# Nanobody substitutions against an HTH LysR-type domain protein

The target is an HTH LysR-type domain-containing protein from *Pararhodobacter oceanensis*.

Target sequence: MNDAQRDYDIARLRTFVAIVKTGDLQAAAEQLKTSHAQVSVRLRSLEDHWGVELFKRTPSGMILTAAGAALLPKARAILAESNPNPIRKRHDPGG

Starting nanobody, numbered sequentially along the chain: DVQLVESGGGLVQPGGSLRLSCAASESISISKGMAWYRQGPGEQRELVAVINKGGNTIYADSVKGRFTISRDNAKNMVYLLMSNLRPEDTAVYYCNRNSKGPWGQGTQVTVSS

A model of the two together, with the target as the first chain:
Amino acid sequence: MNDAQRDYDIARLRTFVAIVKTGDLQAAAEQLKTSHAQVSVRLRSLEDHWGVELFKRTPSGMILTAAGAALLPKARAILAESNPNPIRKRHDPGG
Amino acid sequence: DVQLVESGGGLVQPGGSLRLSCAASESISISKGMAWYRQGPGEQRELVAVINKGGNTIYADSVKGRFTISRDNAKNMVYLLMSNLRPEDTAVYYCNRNSKGPWGQGTQVTVSS
């Protein structure tokens, strides 16, 4: 119910993008510093919310479906707005 | 037994508009997520638009900005408003929840000058 309030749960979208980047649920879990089980739960929740599969499972890993490919730019835009540039002030004098 | 019925297709000139309708039987819940697909002559069926449980949408790049998917849960209806139609939009259009069927007969859209 609460997740339905926000079509773009940030954690689920971060998980989606991590799977895209890594091609593998375990690698995505490592990147996100969470468990494989949590990644799997978040992906299933996102797919249930959209009513379509976002990935196909292949022997070489996870690949996007057409729906996943259509979601990706939207997910990235939402994450950019919700999480200011993660490339932190390496050159920021304040630091 | 067909549980999804598409309608509203027809012949239209380039630049024109059509609204497609998808009537779902009461045995099919459209509140979880619904999608429109299309299949052109000799082509594979391709995704056009998705509306999710929360009412947010995604679109194939080829139709983004021109097509709008919507849903009326009270009437158990899903719609596709198509604007600024192009010849390459010519196809049979289908609605479906999961790309896995069952598929209806579809509705033909023909865009030709």
């Amino acid at each position: 119910m609460n997740d339905a309030q926000r079509d773009y749960d940030i954690a689920r979208l971060r998980t989606f993008v991590a799977i895209v980047k890594t091609g593998d649920l375990q690698a995505a879990a490592e990147q996100l510093k969470t468990s494989h089980a949590q990644v799997s739960v978040r992906l299933r929740s996102l797919e249930d919310h959209w009513g379509v599969e976002l990935f196909k499972r292949t022997p070489s890993g996870m690949i996007l479906t057409a729906a996943g490919a259509a979601l990706l730019p939207k997910a990235r835009a939402i994450l950019a707005e919700s999480n200011p540039n993660p490339i932190r002030k390496r050159h920021d004098p304040g630091g | 037994d067909v549980q999804l019925v598409e309608s509203g297709g027809g012949l239209v000139q380039p630049g024109g508009s059509l609204r497609l309708s998808c009537a779902a039987s009461e045995s099919i819940s459209i509140s979880k997520g619904m999608a429109w697909y299309r299949q052109g002559p000799g082509e594979q069926r391709e995704l056009v638009a998705v509306i999710n449980k929360g009412g947010n949408t995604i679109y194939a790049d080829s139709v983004k900005g021109r097509f709008t998917i919507s849903r009326d849960n009270a009437k158990n209806m899903v719609y596709l408003l198509m604007s600024n139609l192009r010849p390459e939009d010519t196809a049979v259009y289908y609605c479906n929840r999961n790309s896995k069927g069952p598929w209806g007969q579809g509705t033909q859209v023909t865009v030709s000058s």

All structures and changes in binding described here are computational predictions, and none has been checked by measurement.

## CDR2 and CDR3 around the target's Trp50

Round 1 introduces N52S/I58S/N98F, which is predicted to destabilize the complex. In the starting binder, CDR2's Asn52 rests against the target's His49 and Trp50, and Ile58 lies against its Trp50, Ala67, Ala70, Leu71 and Lys74. Asn98, in CDR3, only grazes the target's Gly51. The variant cannot be placed reliably, so its contacts are unknown. Serine at 58 gives up much nonpolar surface, a plausible cost, but any of the three substitutions could be responsible.

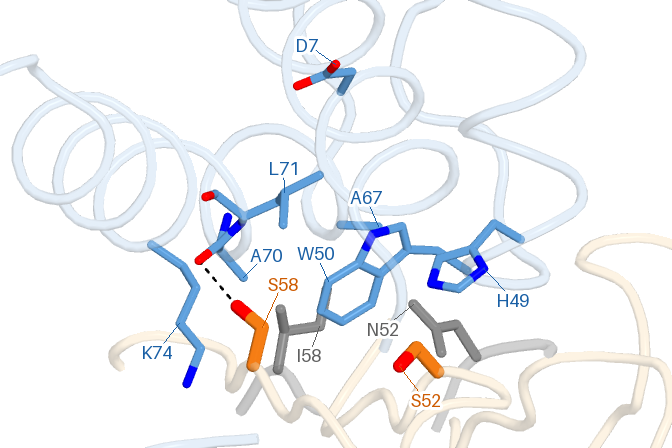
I58S and N52S near the target's His49, Trp50 and Leu71, with old side chains in gray, new ones in orange and target residues in blue. Only one of the repeated predictions is pictured each time, with dashes for its possible hydrogen bonds; a bond that most other predictions lack is treated as absent in the text.

Round 2 tries I58T on the starting design, and the modelled interface deteriorates, leaving no dependable pose. Threonine keeps isoleucine's branched shape but is shorter and carries a hydroxyl. The target's Trp50, Ala67, Ala70 and Leu71 form a nonpolar patch, which probably needs more hydrocarbon than threonine offers.

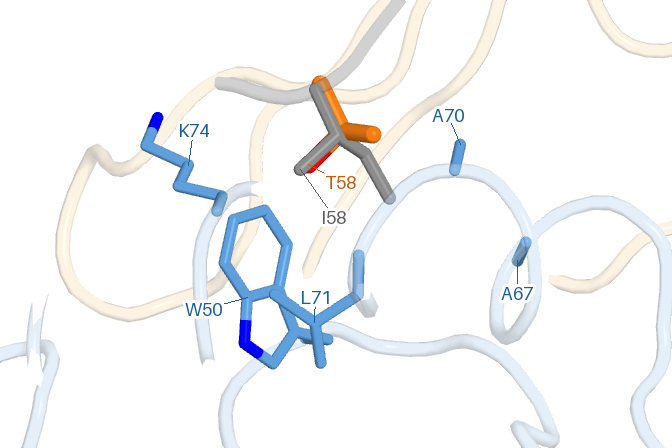
I58T laid onto the earlier design's pose, beside the target's Trp50, Ala67, Ala70, Leu71 and Lys74.

In round 3, V50L/T57S is predicted to destabilize the complex. The binder's Val50 sits against the target's Trp50 and Val52, while Thr57 hydrogen-bonds through its backbone to the target's Lys74. Serine could in principle keep that bond, and leucine may be too long for valine's space. The variant's placement is uncertain, however, and the two effects cannot be separated.

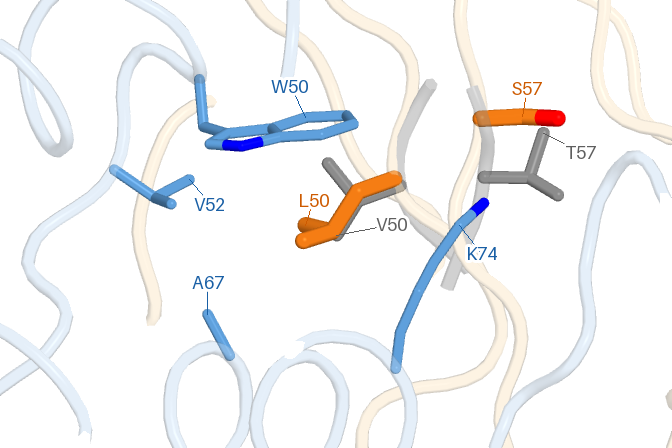
V50L and T57S with the target's Trp50, Val52, Ala67 and Lys74.

With N98T in round 4, the modelled interface deteriorates and no trustworthy pose emerges. The binder's Asn98 has only marginal contact with the target's Gly51, so the contacts do not explain the result. Threonine's branching close to the backbone might restrict the shape of CDR3.

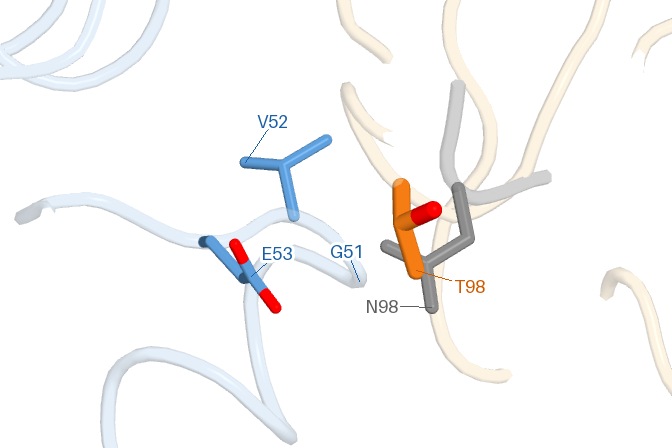
N98T near the target's Gly51, Val52 and Glu53.

Round 5 makes V50N, which is predicted to destabilize the complex severely. A polar amide replaces the hydrocarbon that meets the target's Trp50 and Val52. No reliable pose is available, but burying an amide without hydrogen-bond partners would be costly. The starting design remains the best so far.

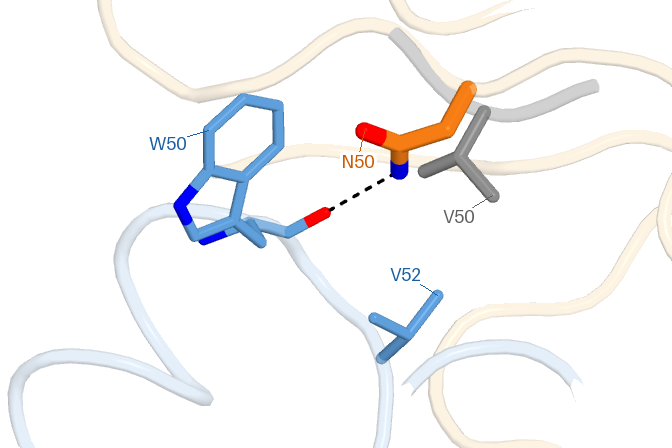
V50N beside the target's Trp50 and Val52.

The modelled interface deteriorates with N52L in round 6, and the binder's position becomes uncertain. Leucine might seem to suit the rings of the target's His49 and Trp50, which the binder's Asn52 touches. The outcome suggests instead that this spot prefers a polar side chain or has little room for a bulkier one.

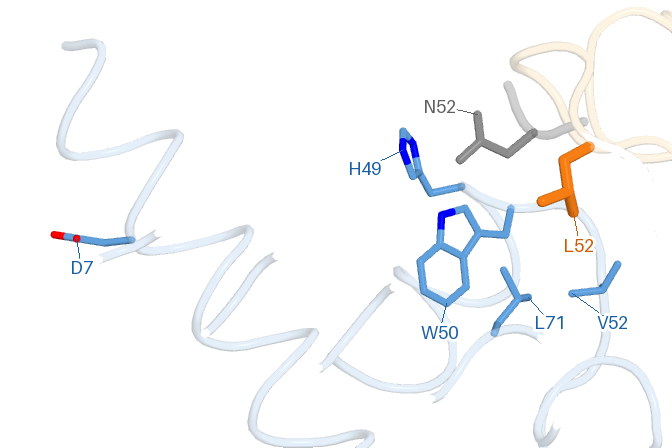
N52L among the target's Asp7, His49, Trp50, Val52 and Leu71.

Round 7 combines K53I/I58L/N98G and is predicted to stabilize the complex. The binder's Ile53 lies against the target's His49, as lysine did, and adds a backbone-to-backbone hydrogen bond with it. Leu58 no longer reaches the target's Ala67 but still covers Trp50, Ala70, Leu71 and Lys74. Gly98 forms a backbone-to-backbone bond with the target's Gly51, and CDR1's unchanged Gly33 gains one with the target's Asp48.

Together these bonds suggest a closer fit between the two main chains, perhaps helped by removing the side chain at 98, although no substitution can be credited individually. All three are carried forward in the new best design so far.

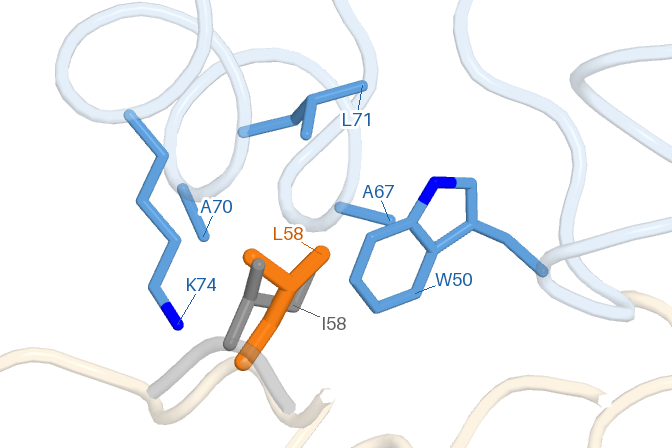
I58L against the target's Trp50, Ala67, Ala70, Leu71 and Lys74.

## The three CDRs along the target's Asp48 to Glu53

In round 8, G33A/L58W is predicted to destabilize the complex greatly, and the variant has no credible pose. Alanine adds a methyl group where the binder's Gly33 bonds to the backbone of the target's Asp48. Tryptophan puts a large double ring where Leu58 fits against the target's Trp50 and Leu71. Either could crowd the interface, and this pair does not show which does.

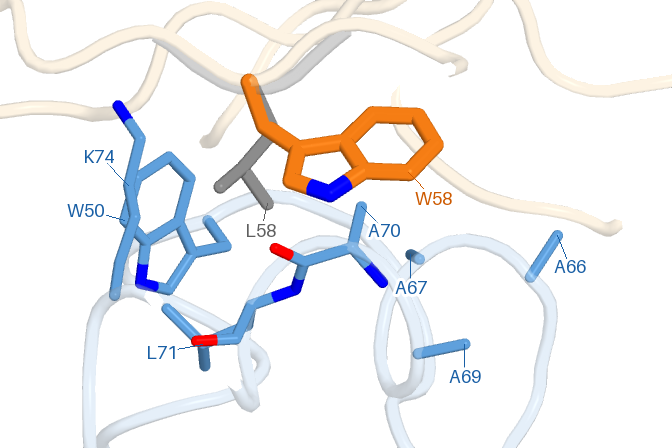
L58W laid onto the earlier design's pose, among the target's Trp50, Ala67, Ala70, Leu71 and Lys74.

Round 9 tests V50Y, and the modelled interface deteriorates sharply. With the pose unresolved, a likely reading is that tyrosine overfills the space the binder's Val50 occupies against the target's Trp50 and Val52. Taken with the asparagine and leucine variants, this points to a site that wants a side chain both compact and nonpolar.

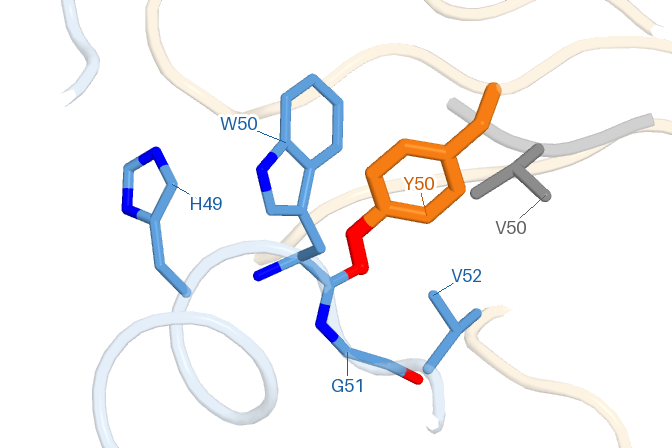
V50Y beside the target's His49, Trp50, Gly51 and Val52.

N52S/S99R/K100R, in round 10, leaves predicted stability about the same. In the best design so far, the binder's Asn52 hydrogen-bonds to the target's His49. Ser52 bonds to the target's Asp7 instead, keeping contact with Trp50 but losing His49, and the binder's Ile53 gains contact with the target's Asp3.

In CDR3, Arg99 gives up serine's hydrogen bond to the target's Glu53. Arg100 forms a salt bridge with that glutamate, as Lys100 does in the starting design, though by this stage the lysine only brushes it. Gains and losses may cancel, and the set is not kept.

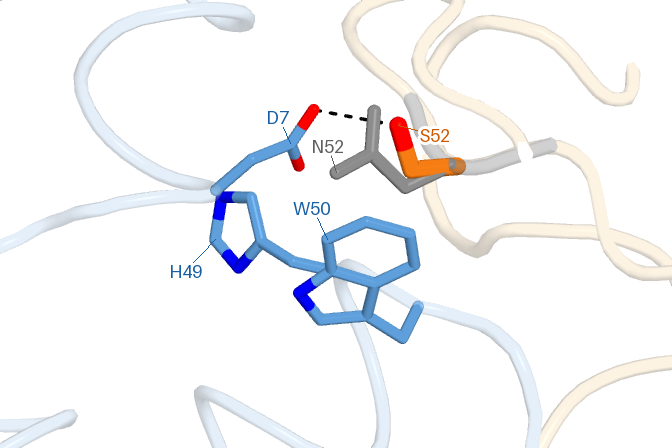
N52S with the target's Asp7, His49 and Trp50.

Round 11 makes G33L, and the modelled interface deteriorates severely, with no reliable placement of the binder. Having no side chain, Gly33 can bring the binder's main chain close enough to bond with that of the target's Asp48. Leucine probably obstructs that approach or disfavors the backbone shape it requires.

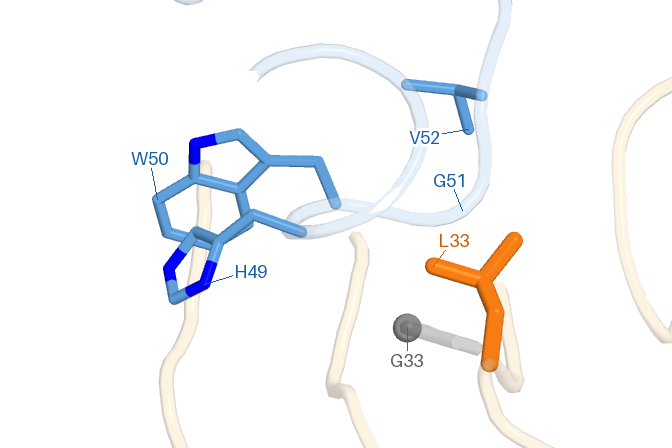
G33L near the target's His49, Trp50, Gly51 and Val52.

G33H/S99N is predicted to destabilize the complex strongly in round 12. Both positions previously make hydrogen bonds, the binder's Gly33 to the target's Asp48 and Ser99 to its Glu53, and the uncertain pose leaves their fate unknown. Crowding by histidine would agree with the leucine result, though a contribution from Asn99 cannot be excluded.

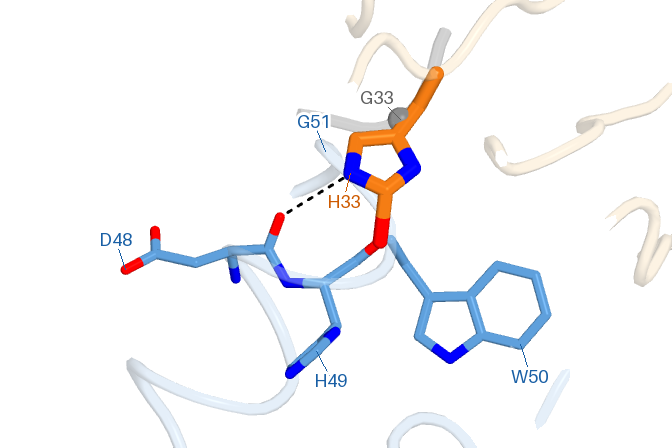
G33H near the target's Asp48, His49, Trp50 and Gly51.

In round 13, I53V leaves the modelled interface essentially unchanged. Valine keeps both the packing against the target's His49 and the backbone bond to it, so isoleucine's extra carbon appears to add little. The binder retains Ile53.

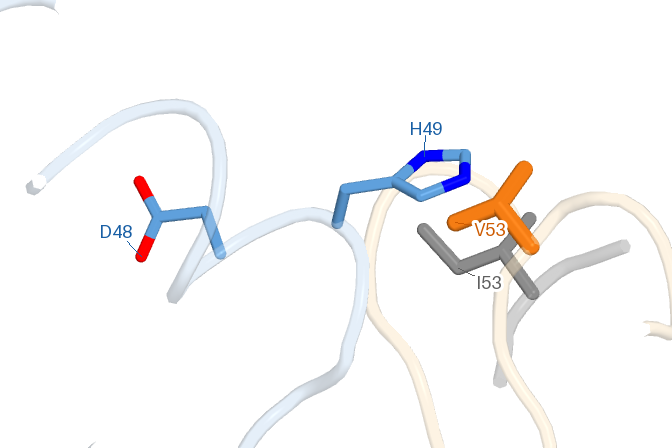
I53V beside the target's Asp48 and His49.

Round 14 tries G33E, for which the predicted destabilization is large and no convincing pose is found. Glutamate brings negative charge near the target's Asp48, which may add repulsion. Yet every variant that replaces the binder's Gly33 fares much worse, whatever its charge, so lack of room or a need for glycine's flexibility is the simpler inference.

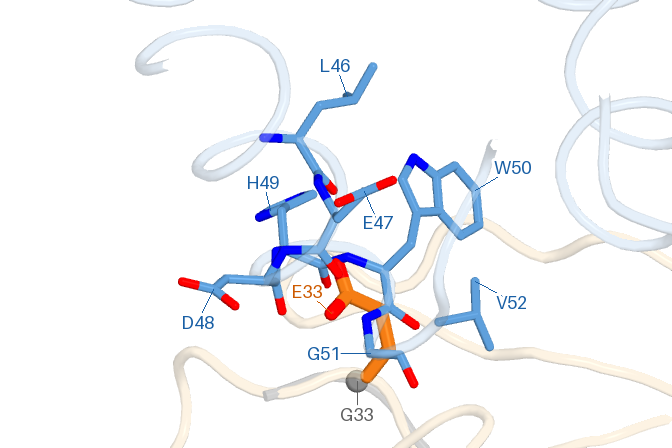
G33E laid onto the earlier design's pose, along the target's Leu46 to Val52.

## CDR2 by the target's Asp7, and neighboring loops

In round 15, N52S/S99Q is predicted to stabilize the complex. The binder's Ser52 again trades a hydrogen bond with the target's His49 for one with Asp7 while staying against Trp50, and the backbone of the binder's Gly54 also bonds to Asp7. Gln99 loses serine's bond to the target's Glu53 and scarcely touches it.

The new contacts suggest that anchoring CDR2 on the aspartate is useful. Still, N52S is never tested alone, and it also appears in the worse variant of round 1 and the neutral one of round 10. Both substitutions are carried forward.

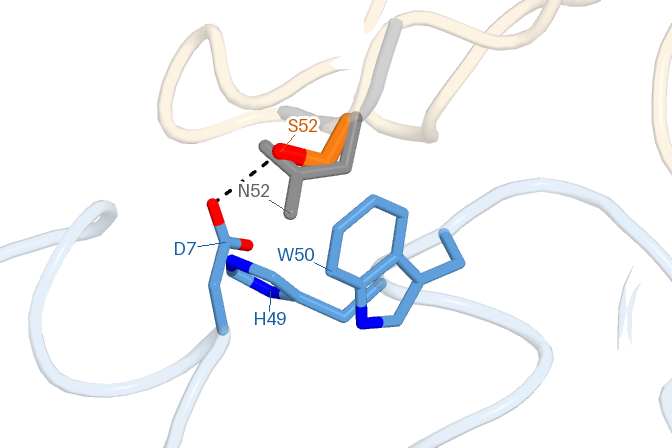
N52S beside the target's Asp7, His49 and Trp50.

Round 16 introduces N56G, and the modelled interface improves. The binder's Asn56 hydrogen-bonds to the target's Asp7 and lies against its Tyr8 and Trp50. Glycine gives up that packing and bonds to Asp7 through its backbone, while the bond from the binder's Gly54 disappears. Since contacts are lost overall, the benefit may come from a less strained CDR2 turn. Gly56 joins the best design so far.

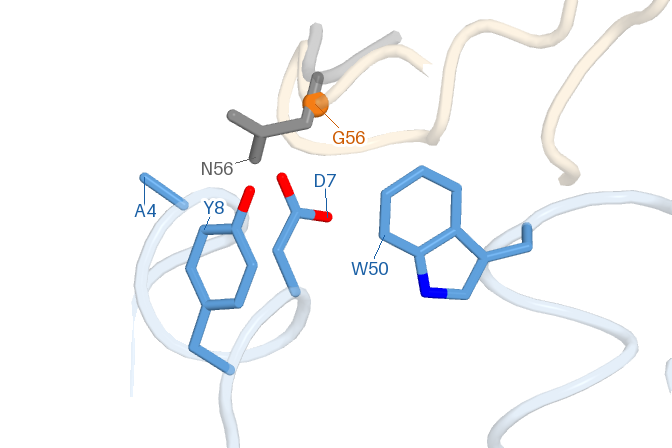
N56G with the target's Ala4, Asp7, Tyr8 and Trp50.

M34S, in round 17, is predicted to stabilize the complex. Methionine and serine at this CDR1 position both make only glancing contact with the target's Trp50, so the contacts offer no explanation. An indirect effect on the binder's adjacent Gly33 is conceivable. Ser34 is kept.

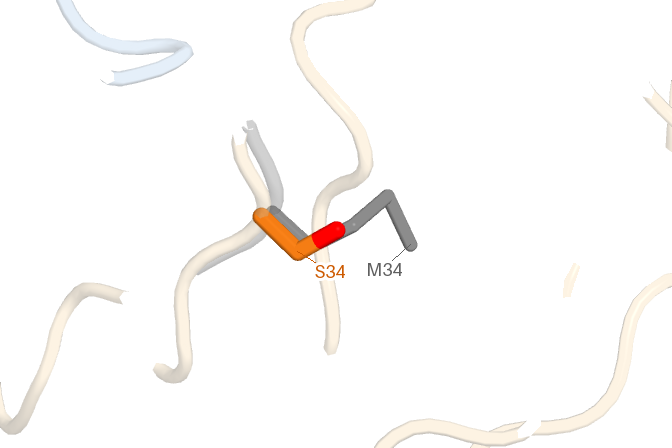
M34S, with no target residue close enough to be drawn.

With S52I in round 18, the modelled interface deteriorates drastically and the pose becomes unreliable. At this point the binder's Ser52 hydrogen-bonds to the target's Asp7 and nestles against His49 and Trp50. Isoleucine cannot make that side-chain bond and adds bulk. Together with N52L, this suggests that the position needs a small polar residue, and serine stays.

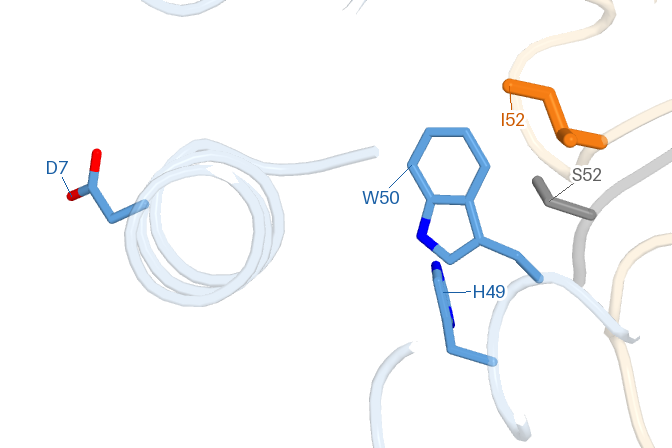
S52I beside the target's Asp7, His49 and Trp50.

## What this target wants from a binder

The best design overall is that of round 17, carrying M34S/N52S/K53I/N56G/I58L/N98G/S99Q. It is predicted to form a far more stable complex than the starting nanobody, and its interface is modelled with confidence.

Final sequence: DVQLVESGGGLVQPGGSLRLSCAASESISISKGSAWYRQGPGEQRELVAVISIGGGTLYADSVKGRFTISRDNAKNMVYLLMSNLRPEDTAVYYCNRGQKGPWGQGTQVTVSS

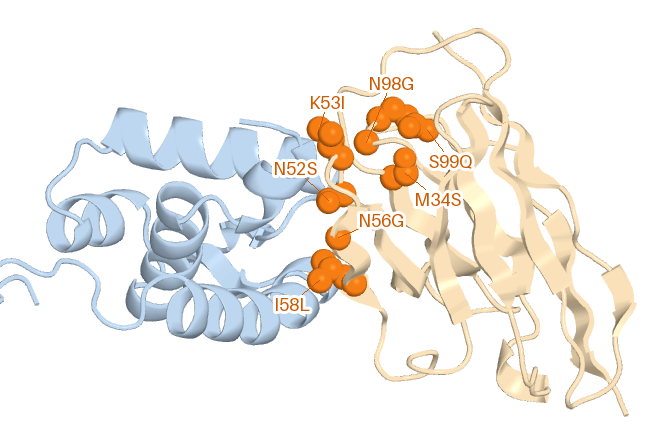
The whole final complex, with the target in pale blue, the binder in pale orange and side chains that differ from the start as orange spheres.

The predictions favor well-fitted aliphatic side chains around the target's Trp50. The binder's Val50 meets Trp50 and Val52, Leu58 covers Trp50, Ala70, Leu71 and Lys74, and the framework's Leu47, never varied, rests on Ala66 and Ala67. Valine is preferred at binder position 50, and leucine or isoleucine at 58.

They also favor close main-chain contact. The binder's Gly33 bonds to the backbones of the target's Asp48 and His49, with Lys32 packed against Asp48. Ile53 bonds to the backbone of the target's His49 and touches Asp3, and valine serves about equally well when tried there. Thr57's backbone engages the target's Lys74. At the target's Asp7, the preferred partners are the binder's small, polar Ser52 and the backbone of Gly56.

Ser34 is favored for reasons the contacts do not reveal. Gly98 and Gln99 arrive only alongside other substitutions, and CDR3 is not among the final design's main contacts, so their individual value is unsettled. The variant that restores a salt bridge to the target's Glu53 brings no net predicted gain.

In the binder, the predictions argue against replacing Gly33, against polar or bulky residues at 50, against large hydrophobic ones at 52, and against threonine at 98 or small polar residues at 58. Tryptophan at 58 is also suspect, though it is tested only together with G33A.